The target was an HU family DNA-binding protein from bacteria.

Target sequence: MTNREMLAAISARTALSEAEAREVLSVILDTIKDAVWDGDKVMLTNFGTFYLAERKARTYKNPKPHMPAVRPARKYPKFVPAPNFEELVR

Starting minibinder sequence: HSSNDVYDILMELLLQLARSTKSKRHRRRLKRAMRLVRRGAVRQNLEAIRAAAASGSASPDEVRRQIRAAEEQHERVARMLREFDALDDDDDQ

Computed backbone of the complex, before any changes:
């Protein structure tokens, strides 16, 4: 589903214009991204939690040519669904 | 019912996001978004009241139910905007 299709769906179900729905969606997405990369957890009740997770460093026994023998630890964004979200899809 | 639930869900989401950031820029945009959601809820409630009043078979009880539902949603939305405004006071402490 594209952002355009999502905005159309919001406007079809509400009395928000497409421009109003766009601003609401935009600030939601921007806030989540910025908060997560600042190291905060974004906990959305009955939906899930966005946060930075960490991938451990890895040492490869037989690395391929031109590949480092060590892959460093790094952080990445992760989403964990709330239990009631999982119940809906199970 | 799902249309009224959408406005409450959006307001609660925007408020939860405001608690997740101390960025004044994002909080200004979030408050503006909450005001946009409130305006949409008001527009939808007025249309529902007009539709109930215009129905040839609508009872006065149905019109009163629509007015009461609109008043209750307005108070929930107003409360959430007051909760948003209180976040700046907490941050300044």
């Amino acid at each position: 589903m594209t952002n355009r299709e999502m905005l159309a769906a919001i406007s079809a179900r509400t009395a928000l214009s497409e421009a109003e729905a766009r601003e609401v969606l935009s600030v939601i997405l921007d806030t989540i991204k910025d908060a997560v990369w600042d190291g905060d957890k974004v906990m959305l009740t009955n939906f899930g939690t966005f946060y930075l997770a960490e991938r451990k460093a890895r040492t490869y026994k037989n690395p391929k040519p031109h590949m480092p023998a060590v892959r460093p630890a790094r952080k990445y964004p992760k989403f964990v669904p709330a239990p009631n979200f999982e119940e809906l899809v199970r | 019912h799902s249309s009224n639930d959408v406005y409450d869900i959006l307001m609660e989401l925007l408020l939860q996001l405001a608690r997740s950031t101390k960025s004044k820029r994002h909080r200004r945009r979030l408050k503006r978004a909450m005001r946009l959601v409130r305006r949409g809820a008001v527009r939808q409630n007025l249309e529902a009241i007009r539709a109930a009043a215009a129905s040839g078979s609508a009872s006065p009880d149905e019109v009163r139910r629509q007015i009461r539902a609109a008043e209750e949603q307005h108070e929930r939305v107003a409360r959430m905007l007051r909760e948003f405004d209180a976040l700046d006071d907490d941050d300044d402490q």

All structures and effects on binding described here were computed, and none was measured.

The first design placed serine, phenylalanine and aspartate in place of Tyr7, Leu13 and Gln16, all in the binder's first helix, and was predicted to be advantageous. Phe13 left the target's Ile28 for Phe47 while staying against its Leu44. Asp16 kept the hydrogen bond to the backbone of target Thr45 and added another to that residue. Ser7 only grazed target Thr14 and lost the tyrosine's hydrogen bond to the Ala15 backbone. The aromatic pairing and extra polar contact may have outweighed that loss, although no mutation was isolated. This design became the template.

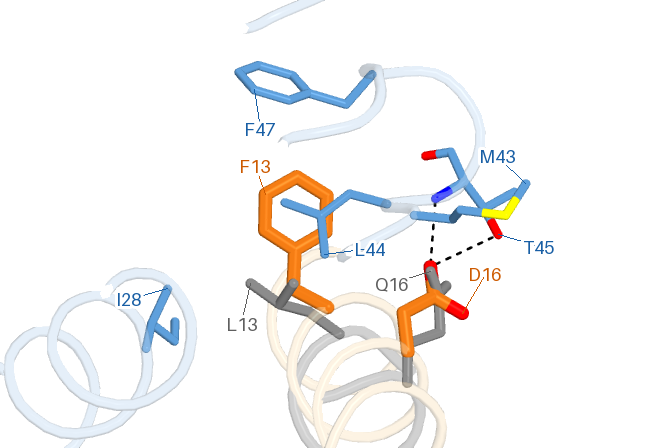
Aspartate in place of Gln16 and phenylalanine in place of Leu13 near target Ile28, Leu44, Thr45 and Phe47, with old side chains gray, new ones orange and target residues blue. Throughout, dashed lines are the polar contacts of just the one model drawn; only those that persist from model to model count as bonds in the text.

Phenylalanine in place of His26 and proline in place of Val42 in the second helix, with isoleucine in place of Val77 in the third, were predicted to be damaging. Phe26 lay against the target's Asp30, Thr31 and Asp34 but could not reproduce histidine's hydrogen bond to Asp34. The other two positions had no stable target contact, yet proline may have distorted its helix, since neighboring Arg43 lost its bonds to target Ala15 and Glu20.

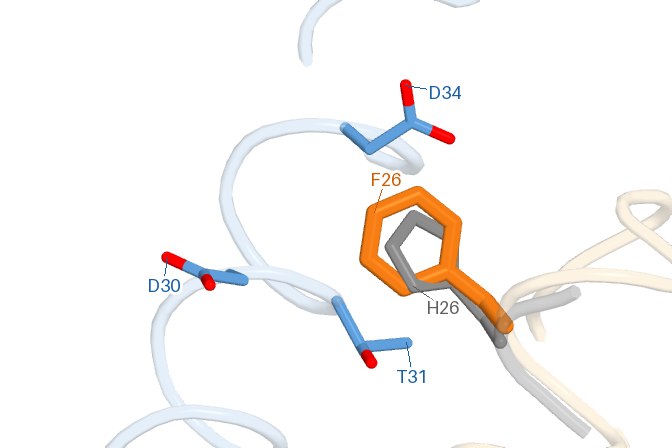
Phenylalanine in place of His26, with target Asp30, Thr31 and Asp34.

A design with aspartate in place of Asn4, methionine in place of Leu10 and glutamate in place of Ser20, all in the first helix, was predicted to be severely damaging. Asp4 lost a marginal contact, Met10 reached target Leu16, and position 20 shifted from target Val42 to Met43. A larger, charged residue may have suited this hydrophobic strand poorly, but the three effects could not be separated.

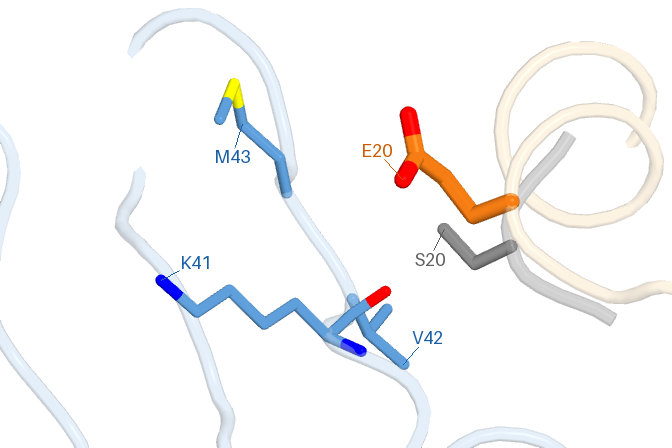
Glutamate in place of Ser20, with target Lys41, Val42 and Met43.

Tryptophan in place of Asp16 was, by itself, predicted to be strongly damaging. The indole spread across the target's Val42, Met43 and Leu44, but hydrogen bonding to Thr45 disappeared, and binder Phe13 parted from target Phe47. Added hydrophobic surface apparently could not compensate for the lost polar anchor and disturbed packing nearby.

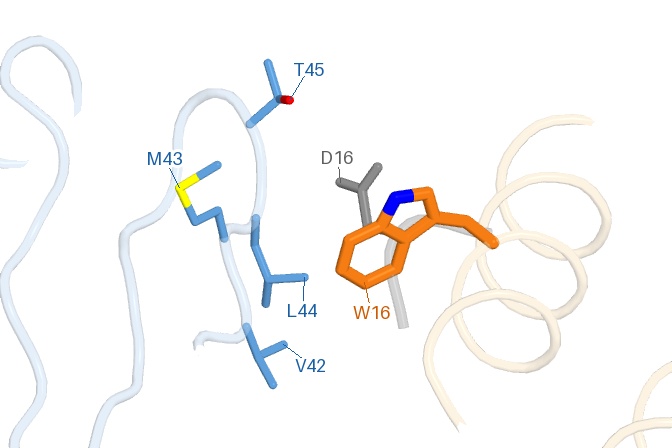
Tryptophan in place of Asp16, with target Val42, Met43, Leu44 and Thr45.

Asparagine in place of Leu30, in the second helix, was predicted to be tolerated. It retained the contact with target Val27 and added a hydrogen bond to Thr31, while the binder's Arg29 and Arg32 lost salt bridges to target Glu23. Gains and losses may have balanced, and the template was kept.

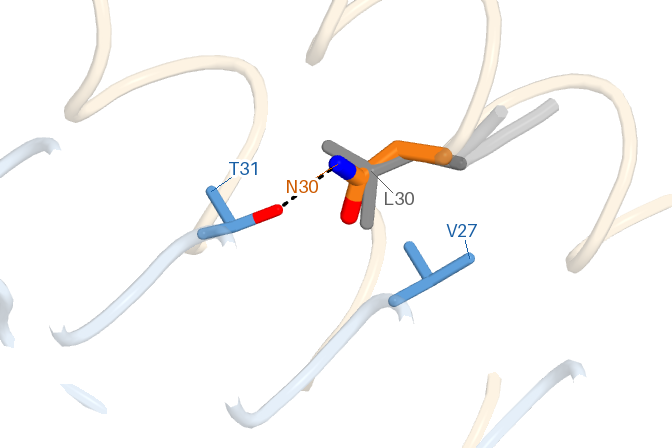
Asparagine in place of Leu30, with target Val27 and Thr31.

With methionine in place of the adjacent Arg29, the prediction was again for a tolerated mutation. Salt bridges to the target's Glu23 and Asp30 were removed, while packing against Val27 remained. These ion pairs seemingly contributed little, as is common at solvent-exposed sites.

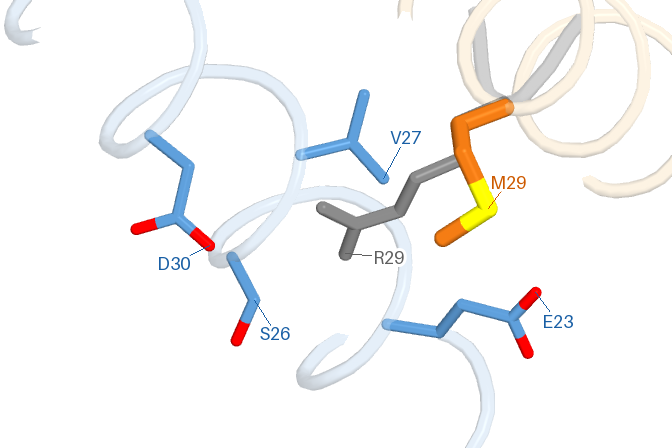
Methionine in place of Arg29, with target Glu23, Ser26, Val27 and Asp30.

The next design combined lysine in place of His26, alanine in place of Gly40 and asparagine in place of Gln44, all in the second helix, and was predicted to be damaging. Lys26 formed a salt bridge with target Asp34 but left Asp30. Ala40 settled against the target's Ala15 and Leu16, whereas the shorter Asn44 lost Thr14 and only brushed Ala15. Either loss could have contributed.

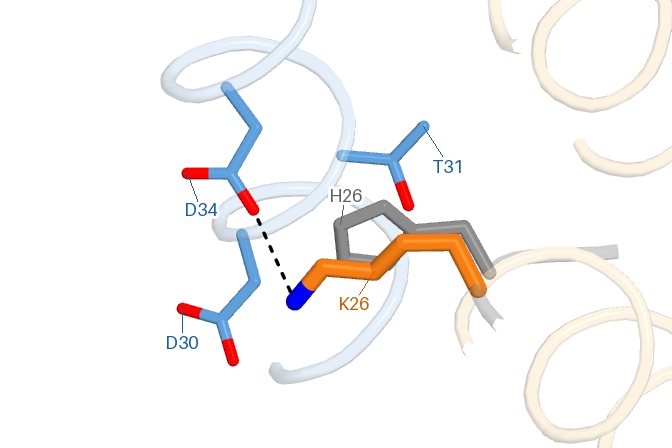
Lysine in place of His26, with target Asp30, Thr31 and Asp34.

Serine in place of Asp16, phenylalanine in place of Ser20 and isoleucine in place of Arg29 were together predicted to be severely damaging. The binder could not be placed reliably on the target, so no contacts were available to explain the result. Shortening the Thr45 partner and crowding target Val42 were possible causes.

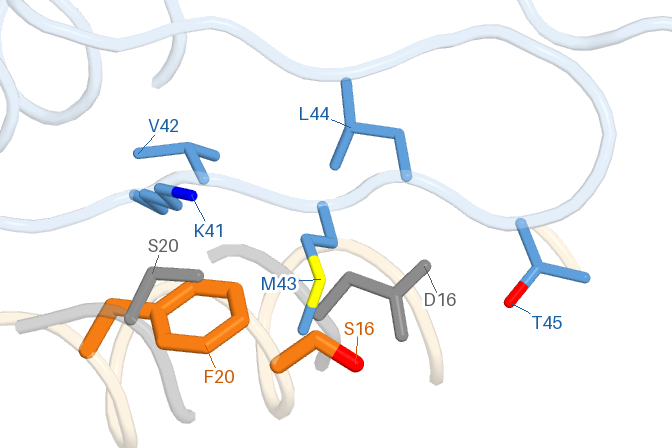
Phenylalanine in place of Ser20 and serine in place of Asp16, with target Lys41 through Thr45.

Methionine in place of Leu17, in the first helix, was predicted to be damaging. Leucine had bridged the target's helical Ile28, Thr31 and Ile32 and the strand residue Leu44, but methionine held only Ile28 and Thr31. As both are hydrophobic and similar in size, the site probably selected for shape.

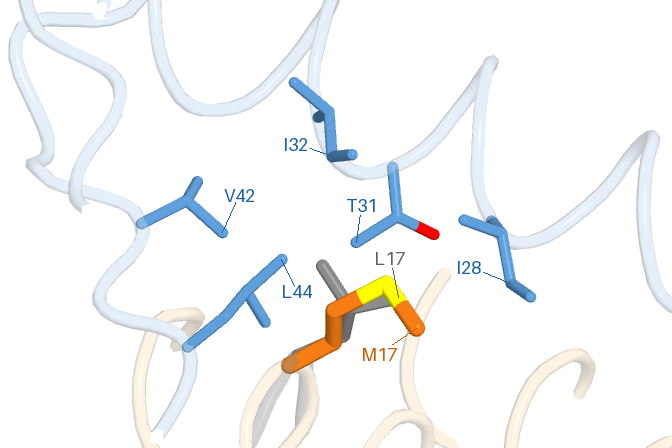
Methionine in place of Leu17, with target Ile28, Thr31, Ile32, Val42 and Leu44.

For glutamate in place of Arg29, the predicted effect was neutral. The new side chain still touched target Val27 and gave up the salt bridges to Glu23 and Asp30. Tolerance of a charge reversal beside these acidic residues reinforced the inference that the ion pairs were dispensable.

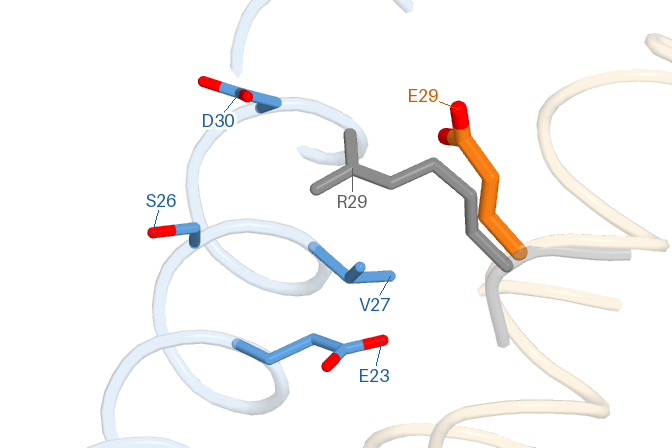
Glutamate in place of Arg29, with target Glu23, Ser26, Val27 and Asp30.

Tryptophan in place of Leu17 was predicted to be strongly damaging. It kept the target's Ile28, Thr31 and Ile32 but exchanged Leu44 for Val42. Along the same helix, Val6, Phe13 and Leu14 separated from target Thr14, Phe47 and Ile28, respectively. The bulky ring probably displaced the helix, and contacts gained elsewhere did not compensate.

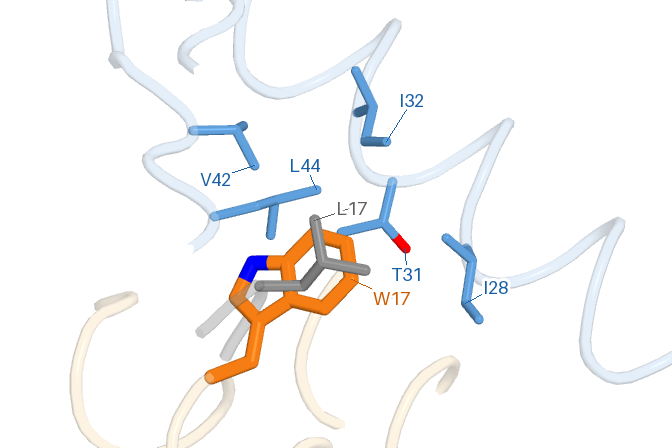
Tryptophan in place of Leu17, with target Ile28, Thr31, Ile32, Val42 and Leu44.

Glutamine in place of Glu12, in the first helix, was predicted to be advantageous. Glutamate had made no lasting target contact, whereas glutamine rested against target Thr45. A neutral amide is cheaper to bury partially than a carboxylate, and it may also have relieved repulsion with the binder's Asp16, a helical turn away. This design became the template.

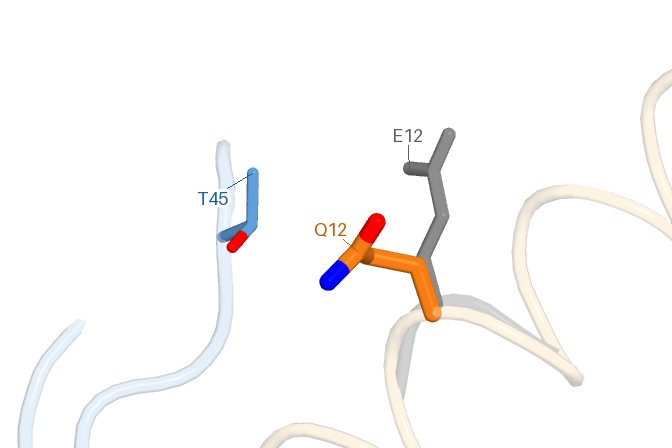
Glutamine in place of Glu12, with target Thr45.

Proline in place of Val6 and alanine in place of Ser20 in the first helix, with arginine in place of Ser23 in the following loop, were predicted to be severely damaging. Pro6 kept target Arg13 but lost Thr14, Ala20 stayed against target Val42, and Arg23 gained a salt bridge to target Asp38. The binder's Ser3, Gln12 and Phe13 also lost the target's Arg13, Thr45 and Phe47, respectively, suggesting a shifted first helix.

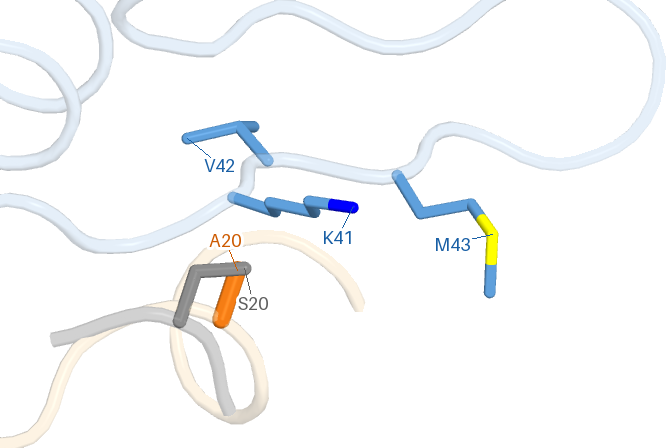
Alanine in place of Ser20, with target Lys41, Val42 and Met43.

Proline in place of Val6, as a single mutation, was also predicted to be severely damaging. It reproduced the loss of target Thr14 and the losses at binder Ser3, Gln12 and Phe13. Proline lacks a backbone amide hydrogen and probably perturbed the start of the helix. It was sufficient to account for the preceding result, leaving the effects of Ala20 and Arg23 unresolved.

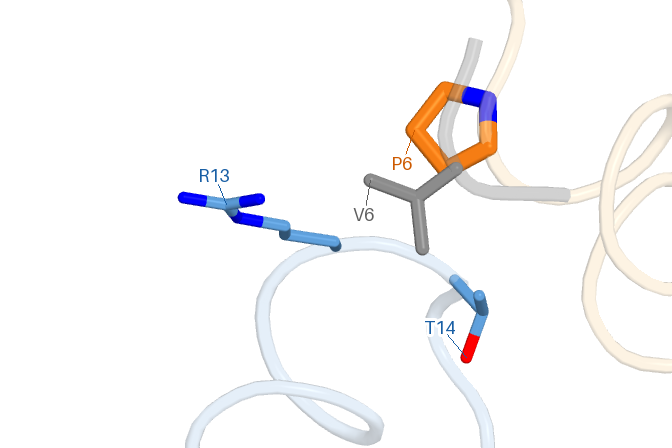
Proline in place of Val6, with target Arg13 and Thr14.

A design carrying arginine in place of Ser7, valine in place of Leu17 and isoleucine in place of Leu36 was predicted to be damaging. Arg7, like serine, hardly reached target Thr14. Val17 touched the target's Thr31 and Ile32 but lost Ile28 and Leu44, while Ile36, in the second helix, traded target Glu23 for Val24. The shorter residue at 17 was a plausible cause, given that position's sensitivity, but was not tested alone.

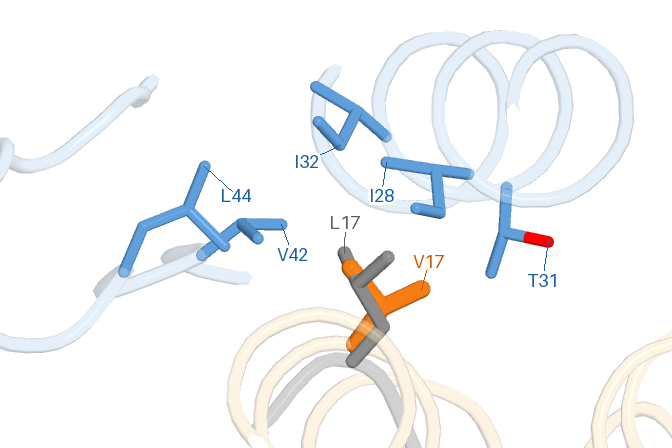
Valine in place of Leu17, with target Ile28, Thr31, Ile32, Val42 and Leu44.

Valine in place of Phe13, glutamate in place of Asp16 and glutamine in place of Gly40 gave a design predicted to be damaging. Val13 contacted target Ile28 instead of Leu44 and Phe47. Glu16 preserved the hydrogen bonding to target Thr45, and Gln40 added a bond to target Glu20, although binder Gln12 left Thr45. Loss of the aromatic ring seemed the likeliest explanation, without being isolated.

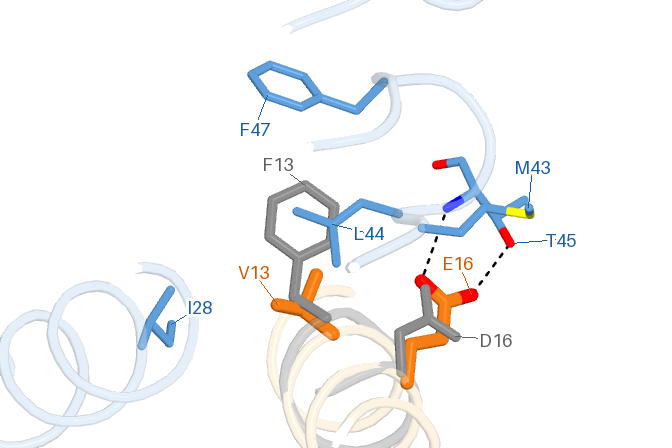
Glutamate in place of Asp16 and valine in place of Phe13, with target Ile28, Leu44, Thr45 and Phe47.

Lysine in place of Arg25, histidine in place of Arg39 and phenylalanine in place of Arg43, all in the second helix, were predicted to be tolerated. Positions 25 and 39 made no persistent target contact before or after. Phe43 leaned on target Ala15, replacing a hydrogen bond to its backbone and a salt bridge to Glu20. Those polar contacts appeared replaceable, and the template was retained.

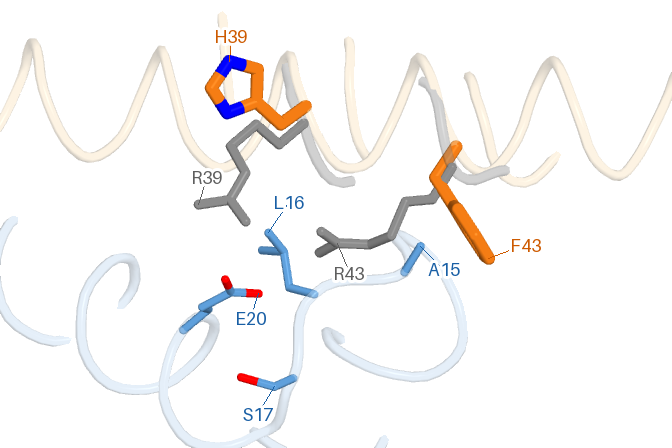
Phenylalanine in place of Arg43 and histidine in place of Arg39, with target Ala15, Leu16, Ser17 and Glu20.

The best design overall carried serine in place of Tyr7, glutamine in place of Glu12, phenylalanine in place of Leu13 and aspartate in place of Gln16. It was predicted to bind better than the starting design, with a confidently modelled interface.

Final sequence: HSSNDVSDILMQFLLDLARSTKSKRHRRRLKRAMRLVRRGAVRQNLEAIRAAAASGSASPDEVRRQIRAAEEQHERVARMLREFDALDDDDDQ

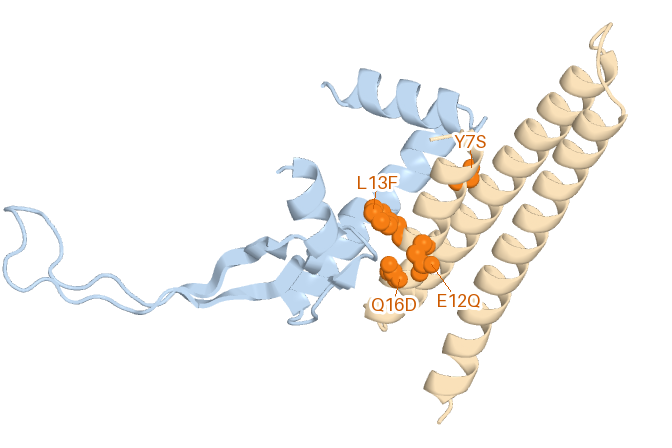
The final complex, with the target pale blue, the binder pale orange and side chains that differ from the start as orange spheres.

The predictions favored an undistorted first helix fitted closely to the target's hydrophobic surface. The preferred binder residues were leucine at 17, spanning target Ile28 and Leu44; phenylalanine at 13, against Leu44 and Phe47; a carboxylate at 16, hydrogen bonded to Thr45; neutral glutamine at 12, beside Thr45; and valine at 6, against Arg13 and Thr14. With less certainty, they favored a small residue at 20, next to target Val42, and histidine at 26, bonded to Asp34. The second helix covered target Val24 and Val27 and accepted changes at binder positions 29, 30 and 43, where salt bridges or hydrogen bonds made little apparent difference. The predictions disfavored proline at 6, tryptophan at 16 or 17, even methionine at 17, and changes that drew Phe13 away from the target's Phe47.